# Reading mutations in a nanobody against a bacterial four-helix bundle protein

The target is a four-helix bundle protein from bacteria.

Target sequence: MRNFRELKVWEKSHAFVLGVYRATRRFPDDERYGLTSQVRRSSASVPSNLAEGCGRRTDKDLAHFCDIAMGSACEAEYQLILAKDLEYIDIELHRKLEDQLLEIKRMLSSFTSAVRARSDQ

Starting nanobody, numbered sequentially rather than by an antibody scheme: ELQLVESGGGLVQAGGSLTVSCAASGFTDIPTLMGWSRQAPGKERELVAAITLFGRTKYADTVKGRFTISRDNAKNTLYLQMNSLKPEDTAMYYCAADWLLIDYEELGKADYWGQGTQVTVSG

Predicted structure:
Amino acid sequence: MRNFRELKVWEKSHAFVLGVYRATRRFPDDERYGLTSQVRRSSASVPSNLAEGCGRRTDKDLAHFCDIAMGSACEAEYQLILAKDLEYIDIELHRKLEDQLLEIKRMLSSFTSAVRARSDQ
Amino acid sequence: ELQLVESGGGLVQAGGSLTVSCAASGFTDIPTLMGWSRQAPGKERELVAAITLFGRTKYADTVKGRFTISRDNAKNTLYLQMNSLKPEDTAMYYCAADWLLIDYEELGKADYWGQGTQVTVSG
């Protein structure tokens, strides 16, 4: 078991979630149960799955939850593109959020590989 | 309107202490990264200290052990306690804040900056 609060990737993904909540605050009201809800859920799933994986007993389980977190990151990536194309967020805000998310994906991939390498030994 | 306002600068003798503070106004969310940079005359701005929303702190090697960064989230105020001050600490001290960044090394890219407060160490 690990303390997820010690993981840089968790800290960065949590900060990203806060950014998504702030960015979606001004989305149209008719998206409340649509895109607003969807992107908040997918973004929050990233640090949530990291935290759950850290609570599991094995590195194999941790790596599995890291894979789920990566899937959620990709879902959020698409939803931010959609938000930009619908003009709910401007191009500069989209770029800032996307840069953070791409860094999170790189960190997730690297962390998952390290976890898997340890579990094979 | 989003503003960062520094205060508490002044003239102090070498070996003395001083606290500078930075009040954040117009912000509805707590910044993920806040910190201090400083700029002495004729020099480039340098990072001094940063603190994340999660309480993680990091300091420049030149101030480690002498300076302490803290934040009061209820007052939305950032502090820098400076002890054992040296003439080399003389600079304009700038507050910075961001809502996405979390790394000390990224503080220079923060979206919001204050006007600065002058700290002068004599002696």

All structures and effects on binding described here come from computational prediction, and none from measurement in a laboratory.

## 1. D103E

Where does the D103E candidate land relative to the starting design? On par, in predicted binding. In the binder's CDR3 loop, D103 forms salt bridges with target K8 and K12, while the longer glutamate only grazes K12. Since the loss costs little, these bridges may not be essential. The starting design stays in place.

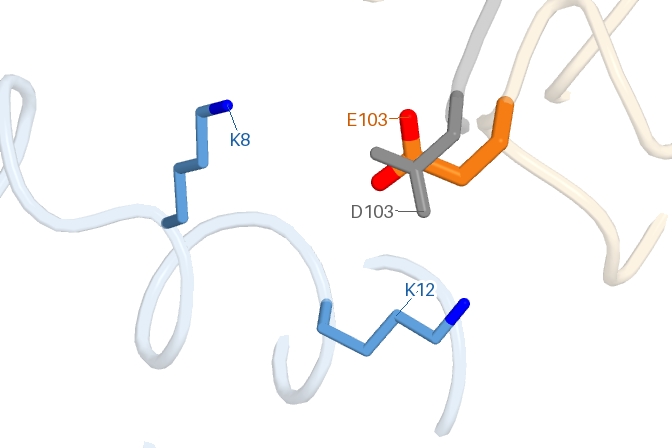
D103E beside target K8 and K12, with the old side chain gray, the new one orange and target residues blue. Throughout, dashed lines are the polar contacts of just the one model drawn; the discussion ignores those that don't recur across predictions.

## 2. L100W

What does L100W do to predicted binding? It weakens it severely. The CDR3 leucine rests against target K96, L97 and Q100, but with tryptophan there the nanobody cannot be placed reliably on the target. The double ring is probably too bulky for this patch of helix, and leucine stays.

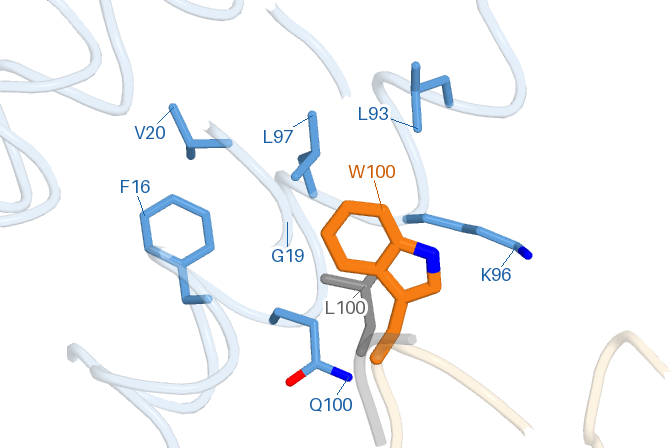
L100W among target residues including F16, K96, L97 and Q100.

## 3. F54L

Assume F54L is introduced. Is binding predicted to drop? No, it is predicted to rise. In CDR2, phenylalanine lies against target E11 and H14, whereas leucine meets W10 and E11. A smaller, nonaromatic side chain may settle more easily on this surface. F54L is carried forward in the best design so far.

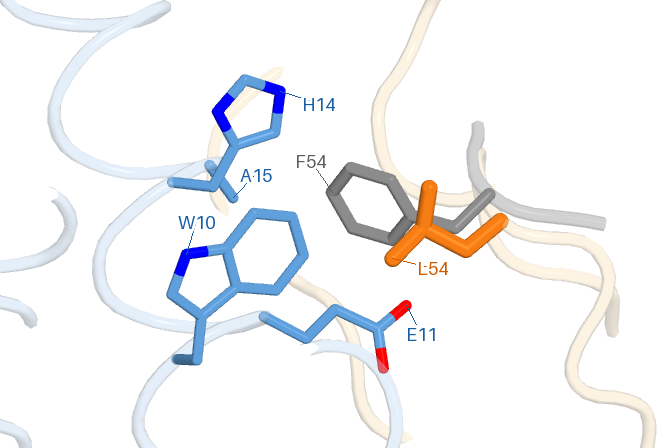
F54L with target W10, E11, H14 and A15.

## 4. W99F

Say we add W99F. Gain, loss or no real change in binding? A predicted gain. Both rings at this CDR3 position lean on target R22, whose flat, charged end is a good partner for aromatic side chains. The unchanged contact does not explain the improvement, though the smaller ring may fit more comfortably. W99F joins F54L in the best design so far.

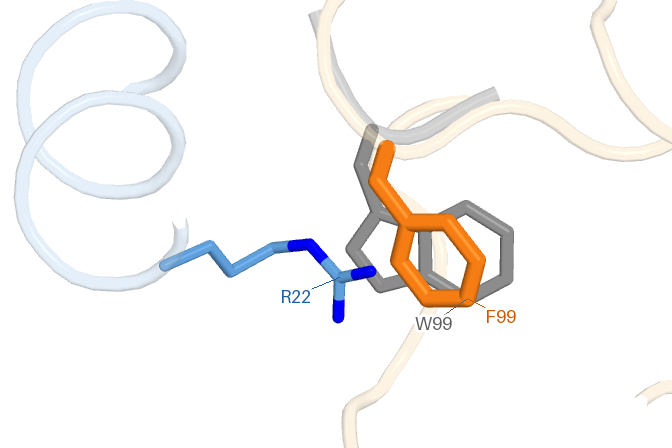
W99F next to target R22.

## 5. L100I

Is L100I bad news for binding? No, the prediction is neutral. Isoleucine keeps leucine's contacts with target K96, L97 and Q100, as might be expected of a hydrophobic residue of equal size. Elsewhere, binder D98 gains a salt bridge to target K96, binder L101 meets that same lysine, and binder E106 hydrogen-bonds to target Q100. These additions bring no clear benefit, so L100 remains.

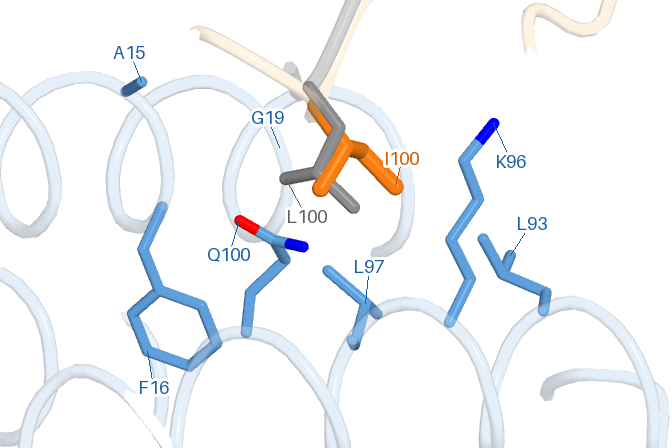
L100I with nearby target residues including F16, K96, L97 and Q100.

## 6. I102R

Should I102R count as a gain-of-binding mutation? No, it brings a large predicted loss. I102 in CDR3 lies along target K8, E11 and K12, and the arginine candidate has no dependable bound arrangement. Although those target residues have charged tips, their stems are hydrocarbon. Isoleucine probably uses the stems, while arginine would crowd them and bring positive charge near two lysines. I102 is kept.

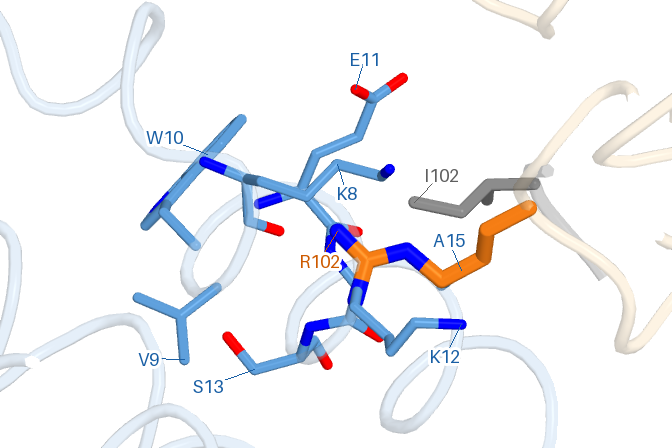
I102R laid onto the earlier design's pose, near target K8, E11 and K12.

## 7. F99N

Where does F99N land relative to the best design so far? Below it in predicted binding. Asparagine still touches target R22, as phenylalanine does, but a small polar amide presumably covers the arginine less well than a ring. Phenylalanine stays, having outperformed both a larger and a smaller residue.

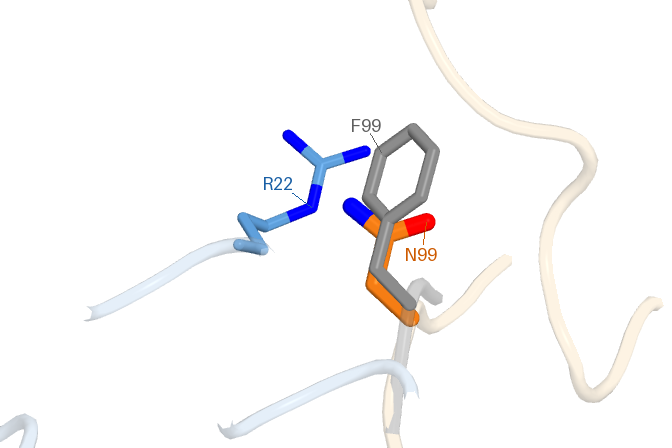
F99N beside target R22.

## 8. D111W

What is the expected effect of D111W on binding? Strongly negative. D111 in CDR3 makes a salt bridge with target K96. Tryptophan instead lies against E92 and K96 of the target, and the added surface apparently cannot make up for the missing charge pair. The aspartate is retained.

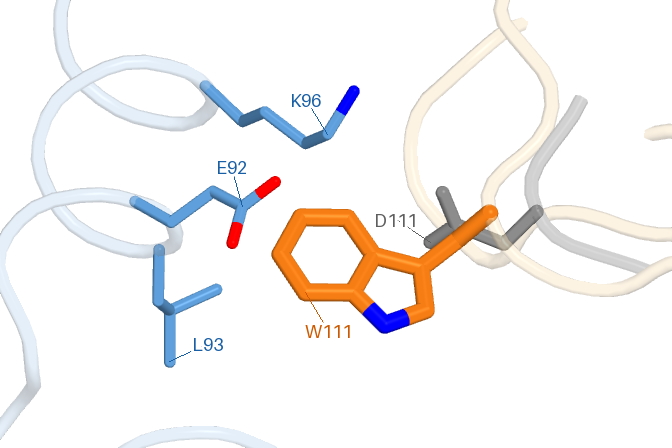
D111W with target E92, L93 and K96.

## 9. T32Y

Suppose T32Y is made. Is binding predicted to drop? Yes, and sharply. The small CDR1 threonine sits against target A15. Tyrosine reaches target E11, A15 and L18 and adds a hydrogen bond to E11, so the contacts alone do not explain the loss. One possibility is that its ring hinders the close approach of the other loops. T32 stays.

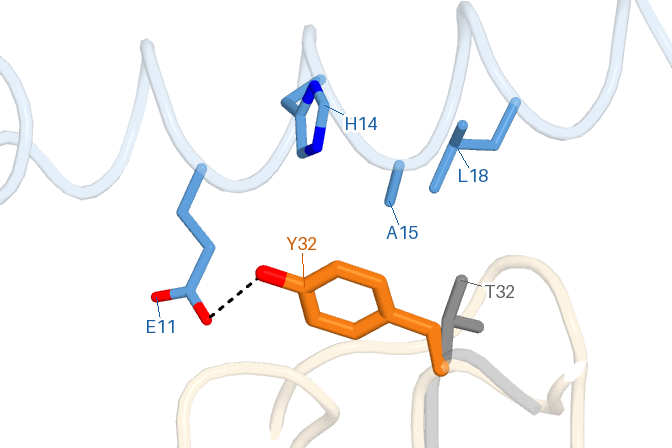
T32Y with target E11, H14, A15 and L18.

## 10. D103P

Say we build D103P into the binder. Gain, loss or no real change? A heavy loss of predicted binding. Aspartate pairs with target K8 and K12, whereas proline leaves the modelled complex uncertain. D103E gives up those salt bridges at little cost, so the likelier cause is proline's constraint on the CDR3 backbone, or the complete removal of negative charge. The mutation is set aside.

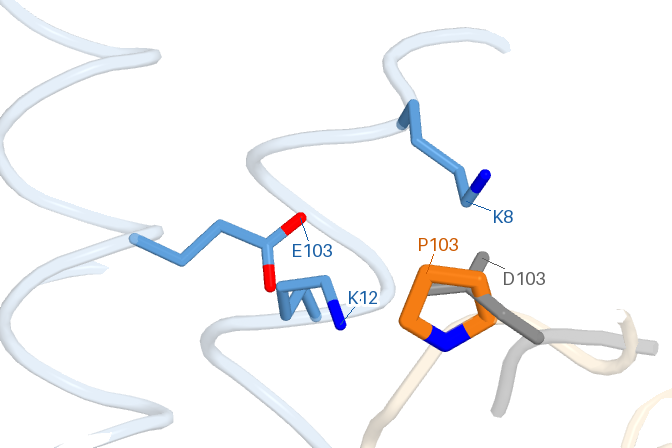
Binder mutation D103P laid onto the earlier design's pose, with the target's K8, K12 and E103.

## 11. I102E

Does I102E spell trouble for binding? Yes, predicted binding suffers badly. In place of isoleucine's contacts with target K8, E11 and K12, no trustworthy interface emerges. Glutamate might complement the lysines, but it would also approach the acidic E11. With both charges failing here, the position appears to need a nonpolar side chain, and isoleucine remains.

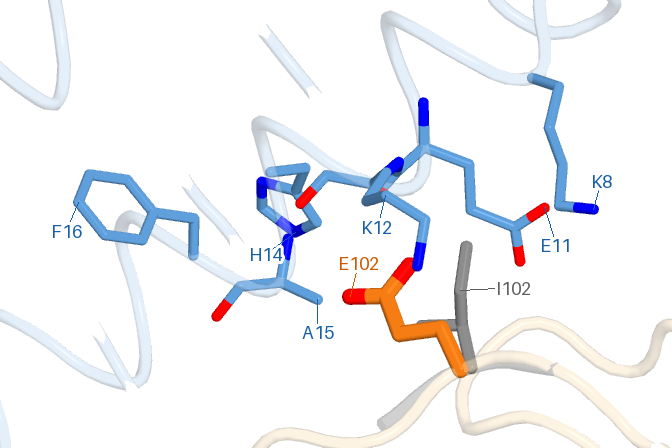
I102E superimposed on the earlier design's pose, near target K8, E11, K12 and A15.

## 12. L101F

Should L101F be considered a gain-of-binding mutation? Yes, it is predicted to bind better. Leucine at this CDR3 position only brushes target Q100, while phenylalanine lies against both K96 and Q100. Binder D98 also gains a salt bridge to target K96, and binder E106 a hydrogen bond to target Q100. Those same polar links appear with L100I without a clear benefit, which suggests that the ring's own packing matters. The best design so far now carries F54L, W99F and L101F.

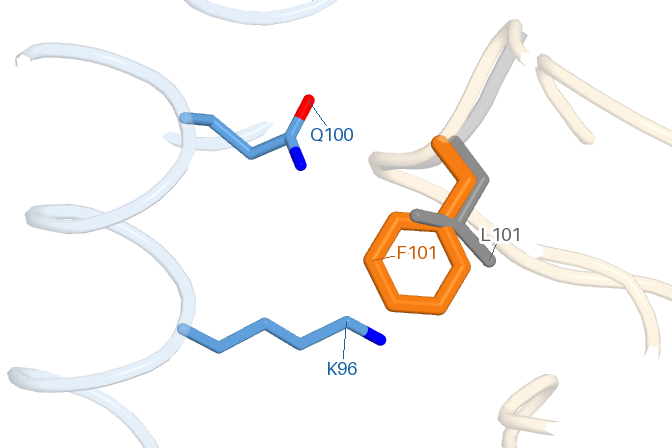
L101F beside target K96 and Q100.

## 13. L54I

How does L54I compare with the best design so far? About level in predicted binding. Leucine touches target W10 and E11, and isoleucine keeps only E11. The earlier benefit of F54L may therefore owe more to a compact aliphatic side chain than to reaching W10. Leucine is kept.

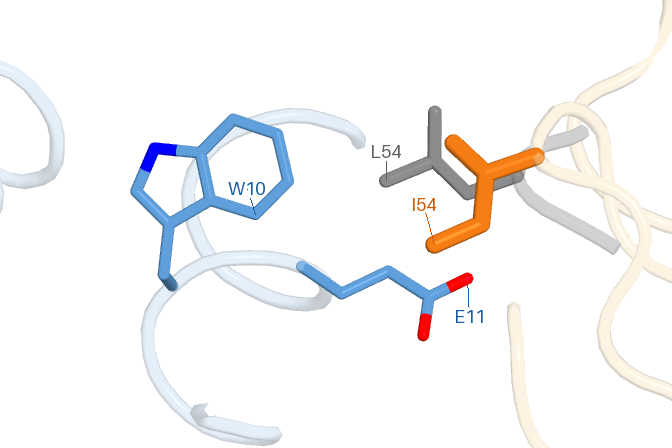
L54I with target W10 and E11.

## 14. K58D

What is the predicted effect of K58D on binding? Neutral. Neither residue at this CDR2 position makes lasting contact with the target, which probably explains why reversing the charge is tolerated. Binder R56 comes near the likewise positive target K8, with no evident net penalty. The mutation is not carried forward.

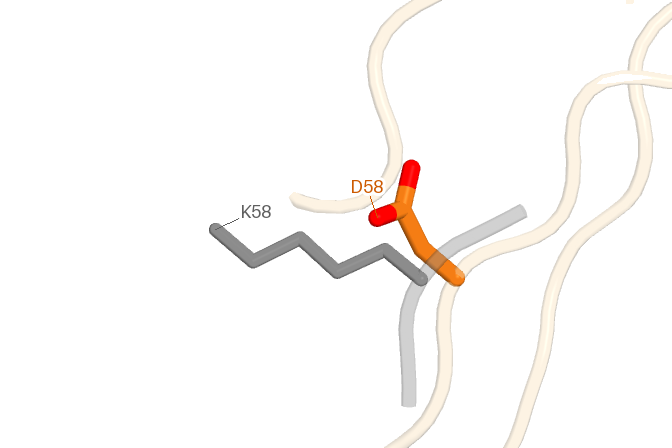
K58D, with no target residue close enough to be drawn.

## 15. D98E

Assume D98E is introduced. Is binding expected to fall? Yes, by a wide margin. D98 in CDR3 forms a salt bridge with target K96, but glutamate finds no stable partner on the target. Binder E106 also loses its salt bridge to target K12 and its hydrogen bond to target Q100. The charge is unchanged, so the extra length seems to unsettle the loop. D98 stays.

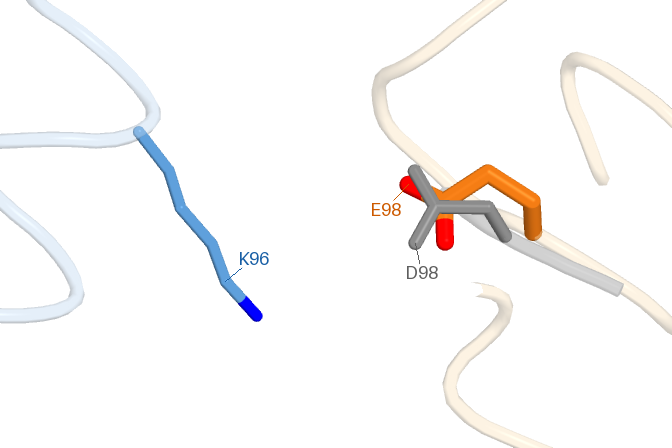
D98E near target K96.

## 16. L100G

Say we put in L100G. Does binding rise, fall or hold steady? It is predicted to fall steeply. Leucine nestles among target F16, K96, L97 and Q100, and with glycine no convincing placement is found. Removing the side chain likely leaves a hydrophobic hollow empty and loosens the loop. Together with the tryptophan and isoleucine candidates, this points to a site suited to leucine's size, and L100 is retained.

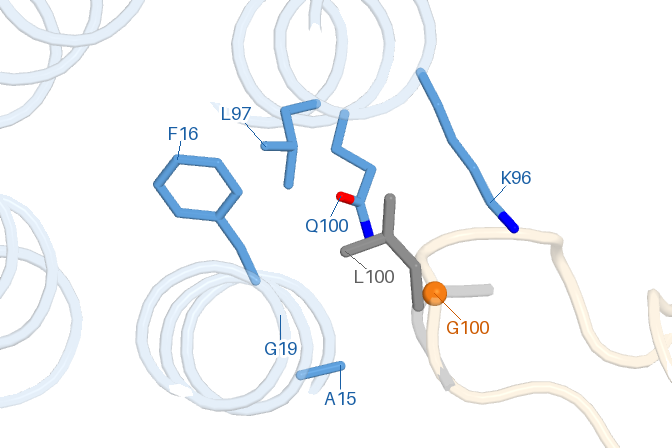
L100G among target residues including F16, K96, L97 and Q100.

## 17. L54R

Is L54R bad news for binding? Yes, predicted binding is far worse. Arginine preserves leucine's contacts with target W10 and E11, but also presses against target R5, while binder R56 comes close to target K8. Repulsion between these positive charges plausibly outweighs any attraction to E11. Leucine stays.

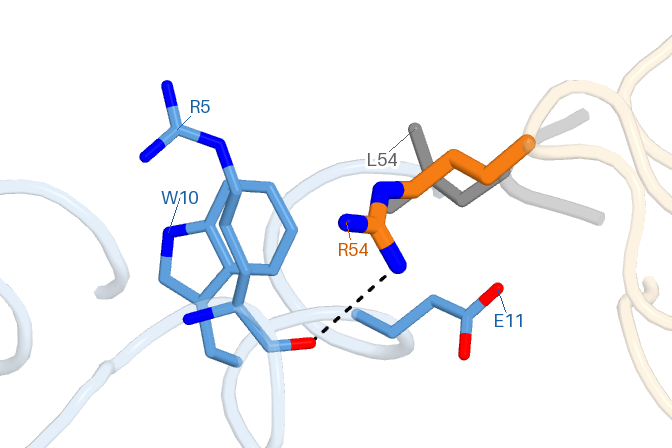
L54R with target R5, W10 and E11.

## 18. D111T

Does D111T qualify as a gain-of-binding mutation? No, computed binding weakens greatly. Threonine replaces the salt bridge to target K96 with a hydrogen bond. Both a small and a large neutral residue fare poorly here, which suggests that the negative charge itself matters. D111 is kept.

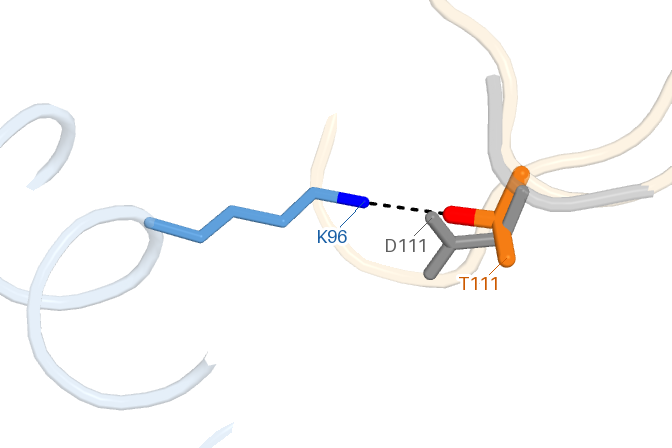
D111T next to target K96.

## The final design and what the target favors

The best design overall combines F54L, W99F and L101F. It is predicted to bind far better than the starting nanobody, and its interface is modelled with confidence.

Final sequence: ELQLVESGGGLVQAGGSLTVSCAASGFTDIPTLMGWSRQAPGKERELVAAITLLGRTKYADTVKGRFTISRDNAKNTLYLQMNSLKPEDTAMYYCAADFLFIDYEELGKADYWGQGTQVTVSG

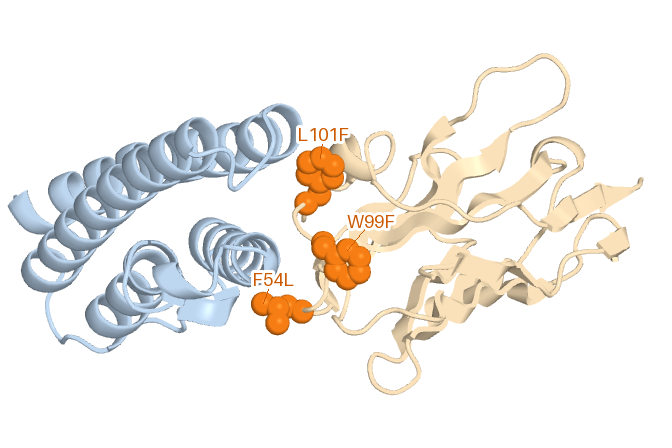
The whole final complex, with the target pale blue, the binder pale orange and the side chains that differ from the start as orange spheres.

The predictions favor a well-fitted hydrophobic stretch in CDR3. Binder F99 lies against target R22, L100 sits among target F16, K96, L97 and Q100, F101 covers target K96 and Q100, and I102 runs along target K8, E11 and K12. Of the residues tried, phenylalanine does best at 99 and 101, leucine or isoleucine at 100, and isoleucine at 102. In the other loops, leucine or isoleucine suits binder position 54, and the small T32 is preferred to tyrosine opposite target A15.

Around this stretch, the predictions favor acidic residues facing the target's basic ones, most clearly aspartates at binder positions 98 and 111, both paired with target K96. Binder D103, which tolerates glutamate, pairs with target K8 and K12. Other modelled links are untested by mutation: binder D29 with target R22 and R25, binder T52 and R56 with target E11, and binder E106 with target K12 and Q100.

In the binder, the predictions argue against very bulky residues at 32 and 100, glycine at 100, asparagine at 99, either charge at 102, arginine at 54, proline at 103, a longer acid at 98 and a neutral residue at 111. They favor side chains that match the size and charge of their site over those that simply add contacts.